Mutations in a minibinder against Drosophila GH19277

The target is Drosophila GH19277, possibly a single domain of it: MSDPRIRYLKKLTNTVLFLLNRQQFHMHQIDVEQDRLKASINRSEANHKKLEHMNLIREYQLLLTECSSQLDKQQKKLYKYLEMHPDLEDVKLYQQADSDSKDSLSTA

The starting minibinder is: SKKKKLKRLKKKLKKAAKKNGISKEKTEAGLKVLESFVEKGKADDFGAIMAELANEHDFTPSEVNAVQDALV

Predicted complex (target, then binder):
């Protein structure tokens, strides 16, 4: 693959997918720590235990906000690039489908 | 091969751990988590790997992000 536009499109697409996965992880961990905080309160655990969960929730929320901002920026960059190179829209769909098929067959 | 992939991921984890001041105990735990996921054929399930580091081995949110950056 020697077309620099296709190489750049793959880089943008991979960056968006990476940020989507990170966003989902932060959202998941916030839910986990919220459940742990609820359980800690119900068990009347020591204040430092409850504070640990509260601090983790706050940390993940801050990271989620930053990740969501970066994701929005990168998604807009990807859409703008495809808008400027309409011939690449079909290439992206074929490359994405081919990559997903390989991943489904080898990794499930 | 699983052995070659594990060696590469272990090297990346050790480098990220040193760079980010992750303790020797946490680093060793992280290496064992990688071994387990590679043996199960799930070395590319980074969400599950990160969740185990955070939830079972007390990696901080910053430490987990640093590991994700290094492995992906």
């Amino acid at each position: 693959m020697s077309d620099p536009r296709i190489r750049y499109l793959k880089k943008l697409t991979n960056t968006v997918l990476f940020l989507l996965n990170r966003q989902q992880f932060h959202m998941h961990q916030i839910d986990v720590e919220q459940d742990r905080l609820k359980a800690s309160i119900n068990r009347s655990e020591a204040n430092h235990k409850k504070l640990e969960h509260m601090n983790l929730i706050r940390e993940y929320q801050l990271l989620l906000t930053e990740c969501s901002s970066q994701l929005d920026k990168q998604q807009k960059k990807l859409y703008k690039y495809l808008e400027m190179h309409p011939d690449l829209e079909d290439v992206k769909l074929y490359q994405q489908a081919d990559s997903d098929s390989k991943d489904s067959l080898s990794t499930a | 091969s699983k052995k070659k992939k594990l060696k590469r991921l272990k090297k990346k984890l050790k480098k990220a751990a040193k760079k980010n001041g992750i303790s020797k105990e946490k680093t060793e735990a992280g290496l064992k988590v990688l071994e387990s996921f590679v043996e199960k054929g799930k070395a590319d399930d980074f969400g599950a790997i990160m969740a185990e580091l955070a939830n079972e081995h007390d990696f901080t949110p910053s430490e987990v992000n640093a590991v994700q950056d290094a492995l992906v």

Every structure and outcome here comes from computer prediction, not from an assay.

Design 1. The mutation p.Phe46Gln, set against the starting binder, is predicted to be far better. In binder helix 3, Phe46 has no stable partner, whereas Gln46 hydrogen-bonds to target Asn21 and rests against target Asn21 and Leu105. An amide can pair with asparagine as a phenyl ring cannot, which plausibly explains the gain. Binder Ala54 also meets target Phe25, and binder Gln68 bonds to the backbone of target Phe18. This becomes the running best.

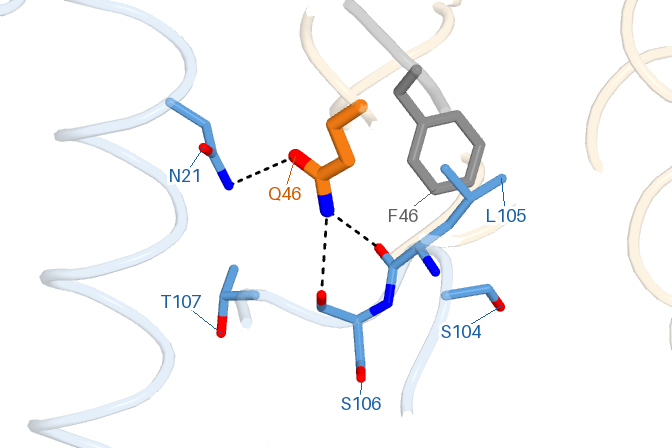
The p.Phe46Gln site, with the old side chain gray, the new one orange, and target Asn21 and Ser104 to Thr107 blue. These views use one predicted model apiece and draw its polar contacts as dashes; only those that persist from model to model count as bonds in the text.

Design 2. The set p.Lys5Tyr + p.Pro61Arg + p.Asn65Gln is expected to weaken binding greatly. In the running best, Lys5 is peripheral, but in helix 4 Pro61 lies against target Leu56, Glu59 and Tyr60, and Asn65 hydrogen-bonds to target Arg22 and His26. Longer side chains may fit poorly there, though the variant cannot be placed reliably enough to tell.

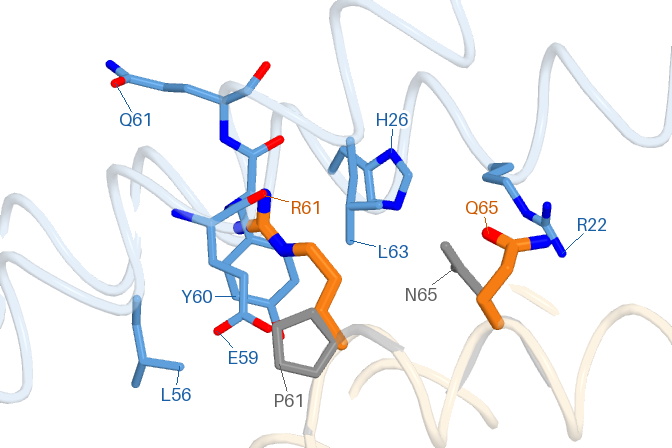
Mutations p.Pro61Arg + p.Asn65Gln overlaid on the earlier pose, near target Arg22, His26, Leu56, Glu59 and Tyr60.

Design 3. Carrying p.Ala54Leu, the binder is predicted to attach far less firmly. Ala54, in helix 3, sets its methyl group against target Phe25. No dependable arrangement emerges with leucine, and since this mutation comes alone, a reasonable inference is that the site has little room. Design 1 remains the running best.

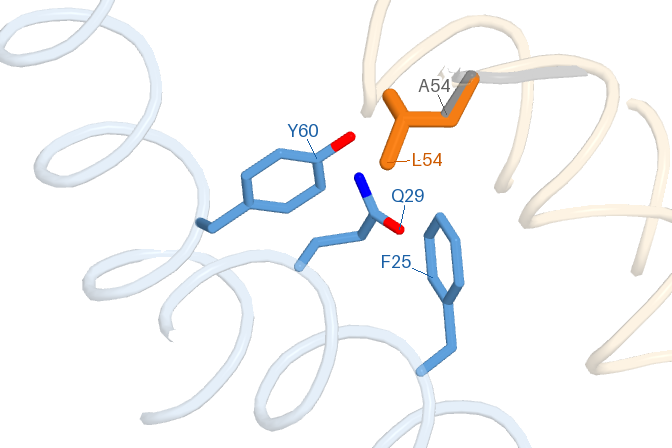
Mutation p.Ala54Leu overlaid on the earlier pose, with target Phe25, Gln29 and Tyr60.

Design 4. Against the running best, p.Gly47Phe + p.Met50Gln + p.Ala51Val is computed to be better. All lie in helix 3. Gly47 only grazes target Phe25, while Phe47 covers target Gln24, Phe25 and His28 and makes a backbone hydrogen bond with target Asn21. Gln50 retains methionine's contact with target Phe25 and also bonds to that asparagine, and Val51 turns a marginal contact with target Phe25 and His28 into packing. Together these seem to outweigh binder Asn55 losing its bond to target Arg36. All three are carried forward.

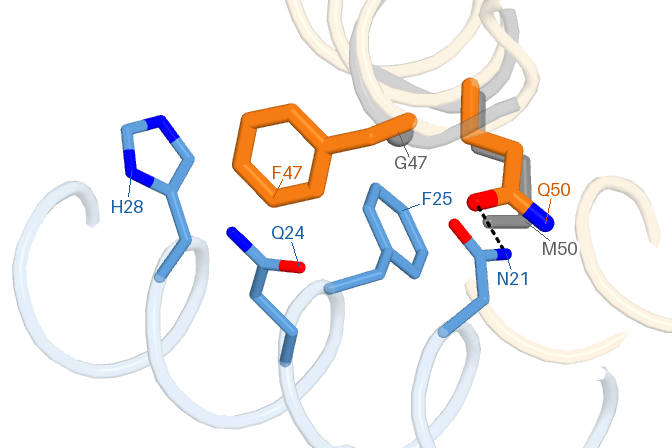
Mutations p.Gly47Phe + p.Met50Gln beside target Asn21, Gln24, Phe25 and His28.

Design 5. The set p.Phe47Ser + p.Pro61Leu + p.Asn65Leu + p.Asp69Leu is expected to weaken binding sharply. It removes the binder's Phe47 ring and well-seated Pro61. Leucine can reproduce neither the side-chain hydrogen bonding of Asn65 nor the salt bridge from Asp69 to target Arg22. Any of these losses could matter, and the variant's placement is uncertain.

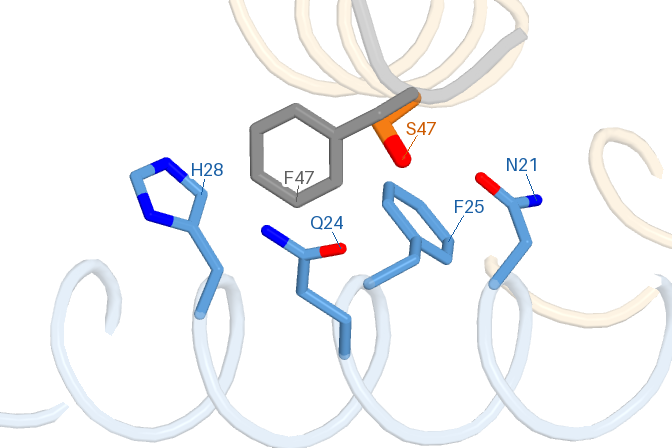
Mutation p.Phe47Ser overlaid on the earlier pose, with target Asn21, Gln24, Phe25 and His28.

Design 6. With p.Lys42Gly + p.Val64Ala + p.Asn65Glu + p.Gln68Leu, the binder is modelled as holding far less firmly. Its loop residue Lys42 has no regular partner, but in helix 4 Val64 touches target Phe25, and Asn65 and Gln68 both hydrogen-bond to target Arg22. Reduced packing or altered polar pairing may be responsible; no trustworthy complex is available to separate them. Design 4 stays the running best.

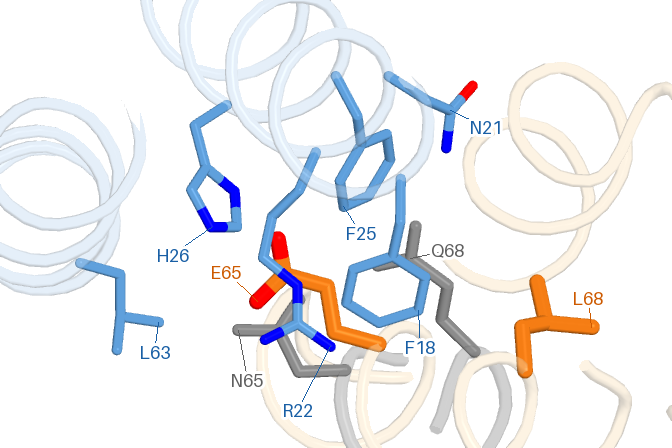
Mutations p.Asn65Glu + p.Gln68Leu overlaid on the earlier pose, near target Phe18, Arg22 and His26.

Design 7. For p.Asp58Lys + p.Ser62Arg + p.Gln68Met + p.Val72Leu, the prediction is better than for the running best. Binder loop position 58 stays out of contact. Where Ser62 hardly reaches the target, the long, positive Arg62 forms a salt bridge with target Glu59 and leans on target Leu63. Met68 gives up glutamine's hydrogen bonds but stays against target Phe18, as does Leu72, which adds a backbone-to-backbone bond with target Leu105. The binder shifts, bringing its Leu9 onto target Leu105 and its Gln46 onto target Phe18. No mutation can be credited alone, and all four enter the running best.

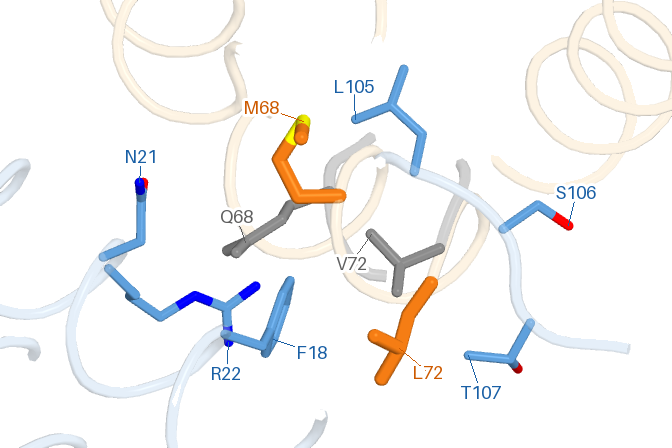
Mutations p.Gln68Met + p.Val72Leu with target Phe18, Arg22, Leu105 and Ser106.

Design 8. The set p.Phe47Ala + p.Gln50Phe + p.Val51Ala + p.Asn65Glu is expected to weaken binding greatly. The three new helix 3 residues still touch target Phe25, but Ala47 misses target Gln24 and His28, and in the shifted complex binder positions 46, 47 and 50 all lose their bonds to target Asn21. A salt bridge from Glu65 to target Arg22 apparently cannot compensate.

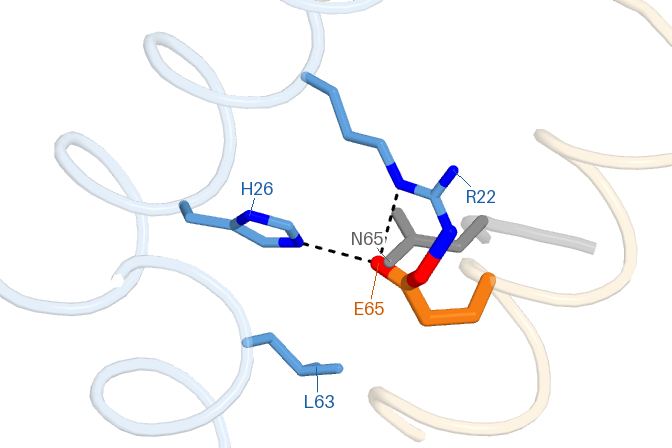
Mutation p.Asn65Glu with target Arg22, His26 and Leu63.

Design 9. Carrying p.Arg8Leu + p.Arg62Tyr + p.Met68Tyr + p.Asp69Trp, the binder is predicted to attach much less firmly. Its Arg8 bond to target Ser106 disappears, as do the salt bridges from Arg62 and Asp69 to target Glu59 and Arg22. It docks differently, with Tyr62 on target Phe25 and both Tyr68 and Trp69 on target Leu63. The lost charge pairs may help to orient helix 4.

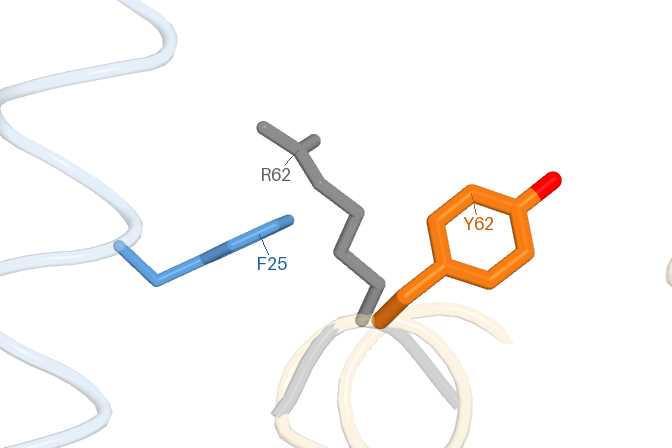
Mutation p.Arg62Tyr near target Phe25, with the earlier binder overlaid on the new pose.

Design 10. Compared with the running best, p.Arg8Ser + p.Asn55Leu + p.Leu71Met + p.Leu72Ser is computed to be far worse. The binder sits in another orientation, and its positions 8, 71 and 72 release the target loop at Leu105 and Ser106. Asn55 hydrogen-bonds to target Gln29 and Arg36, whereas Leu55, lacking an amide, ends up against target Asn14. Losing several anchors at once probably accounts for the result.

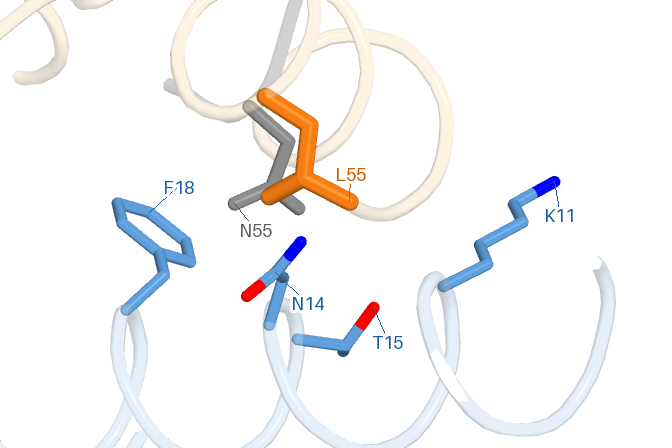
Mutation p.Asn55Leu near target Lys11, Asn14, Thr15 and Phe18, with the earlier binder overlaid on the new pose.

Design 11. The set p.Gln46Ser + p.Val51Lys + p.Asp69Ile is expected to weaken binding. Ser46 seems too short to keep glutamine's bonds to target Asn21 and the Phe18 backbone, and uncharged Ile69 cannot pair with target Arg22. Lys51 does lie along target Phe25 and His28, but binder Leu9 and Ile49 both come away from target Leu105.

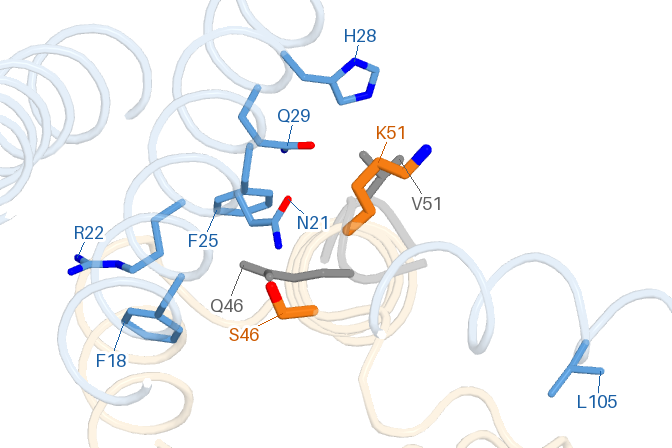
Mutations p.Gln46Ser + p.Val51Lys with target Phe18, Asn21, Phe25 and His28.

Design 12. With p.Ala43Leu + p.Gln46Arg + p.Ala54Gly, the binder is predicted to hold far less firmly. It adopts a different placement in which neither Leu43, in a loop, nor Arg46 has a lasting contact. The Gln46 hydrogen bonds are gone, and Gly54 has no methyl group for target Phe25. Either loss could contribute, and glycine may also loosen helix 3.

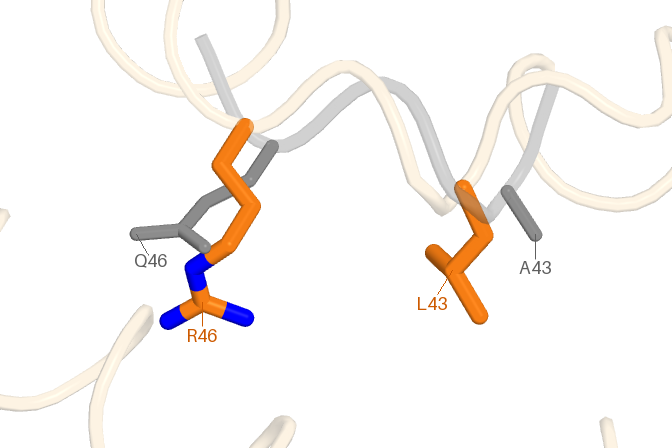
Mutations p.Gln46Arg + p.Ala43Leu, with the earlier binder overlaid on the new pose and no target residue near enough to draw.

Design 13. The prediction for p.Ala43Leu + p.Asp44Ser + p.Ile49Leu + p.Asp69Glu is worse than for the running best. In the binder's loop, Leu43 and Ser44 engage target Leu105 and Asp103 respectively. However, Leu49 only skims target Leu105, and Gln46 loses hold of target Phe18. Glu69 rests on that phenylalanine instead of pairing with target Arg22, suggesting that length matters as well as charge.

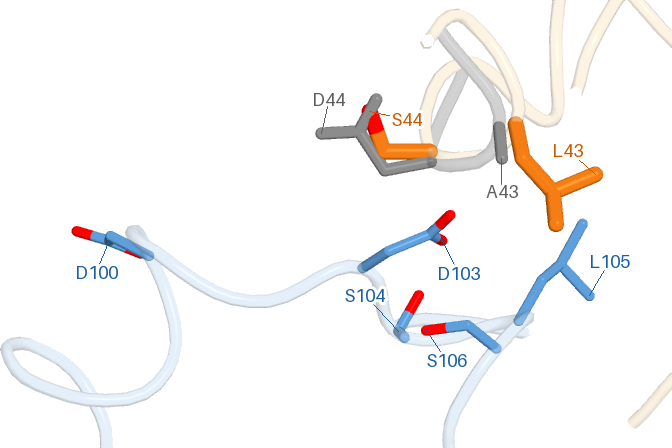
Mutations p.Asp44Ser + p.Ala43Leu beside target Asp100 and Asp103 to Ser106.

Design 14. The set p.Ala43Leu + p.Gln50Trp + p.Asn55Tyr is expected to weaken binding severely. Leu43 finds no partner, and Tyr55 keeps a bond to target Arg36 but not Gln29. Trp50 spreads across target Arg22, Phe25, His26 and Tyr60, yet the binder shifts and its positions 46 and 50 both stop bonding to target Asn21. Broad aromatic contact appears to be a poor substitute for this polar pairing.

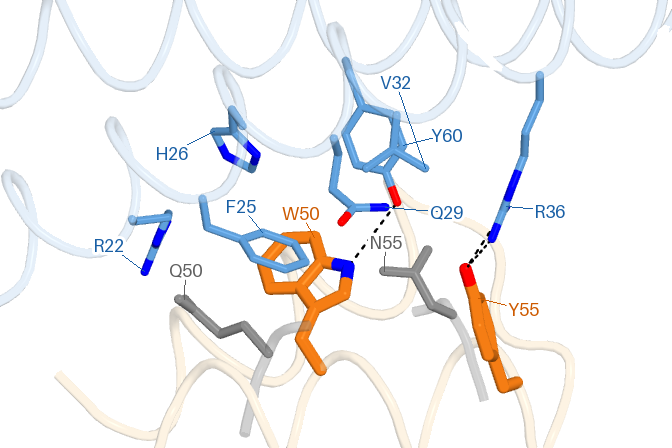
Mutations p.Gln50Trp + p.Asn55Tyr with target Arg22, Phe25, His26, Gln29, Arg36 and Tyr60.

Design 15. Carrying p.Asp44Ala + p.Phe47Asp + p.Asp69Glu, the binder is modelled as attaching far less firmly. Its position 44 has little contact to lose. Asp47, small and charged, scarcely meets the target Phe25 surface that the ring covers, and Glu69 again makes no salt bridge. Both changes plausibly contribute, as the binder shifts and its Leu9 and Ile49 leave target Leu105.

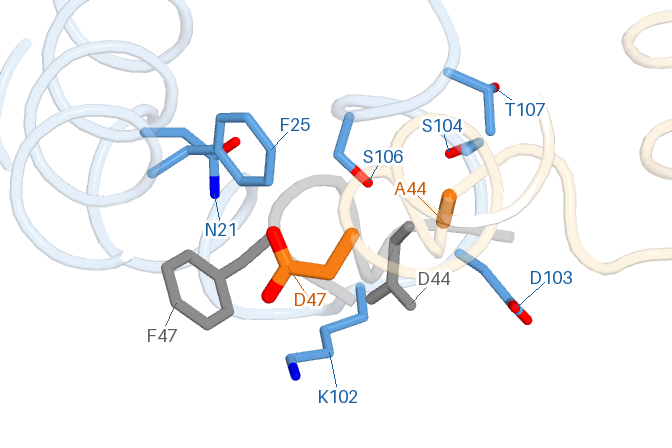
Mutations p.Phe47Asp + p.Asp44Ala with target Asn21, Phe25, Asp103 and Ser104.

Design 16. Set against the running best, p.Gln50Phe + p.Asn65Glu + p.Leu72Ala is predicted to be worse. Phe50 stays on target Phe25 but lacks the bond to target Asn21. Ala72 still touches target Phe18 but, with the binder shifted, loses its backbone bond to target Leu105. Glu65 pairs with target Arg22, as in design 8. The larger drop there hints that binder Phe47, Val51 or both matter, although the designs also differ at position 72.

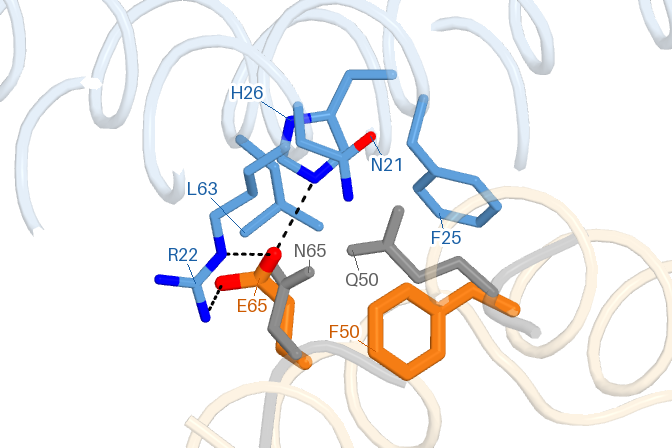
Mutations p.Asn65Glu + p.Gln50Phe with target Asn21, Arg22, Phe25, His26 and Leu63.

The overall best is design 7, which has a confidently modelled interface and is predicted to be far better than the start. It carries p.Phe46Gln + p.Gly47Phe + p.Met50Gln + p.Ala51Val + p.Asp58Lys + p.Ser62Arg + p.Gln68Met + p.Val72Leu.

Its sequence is: SKKKKLKRLKKKLKKAAKKNGISKEKTEAGLKVLESFVEKGKADDQFAIQVELANEHKFTPREVNAVMDALL

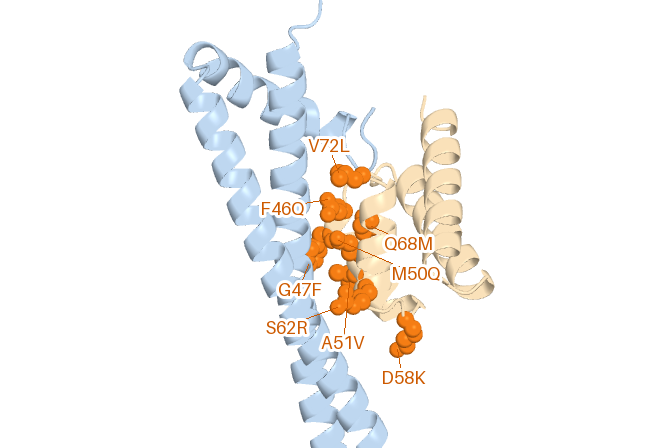
The whole final complex, with the target pale blue, the binder pale orange and side chains that differ from the start as orange spheres.

In binder helix 3, the predictions favor glutamines at 46 and 50 for target Asn21, and asparagine at 55 for target Gln29 and Arg36. Around target Phe25 they favor an aromatic ring at binder position 47, compact nonpolar residues at 51 and 64, and alanine at 54. Along helix 4 they favor Pro61, Arg62 opposite target Glu59, and Asn65 and Asp69 opposite target Arg22. Nonpolar binder residues at 68 and 72 cover target Phe18, while those at 9 and 49 meet target Leu105.

The predictions disfavor leucine at binder position 54, aromatic rings at 46 or 50, small residues at 47, and the replacements tried for Asn65 and Asp69. Only positions 46 and 54 are tested alone, so the other preferences are inferred from contacts and from mutations made in combination.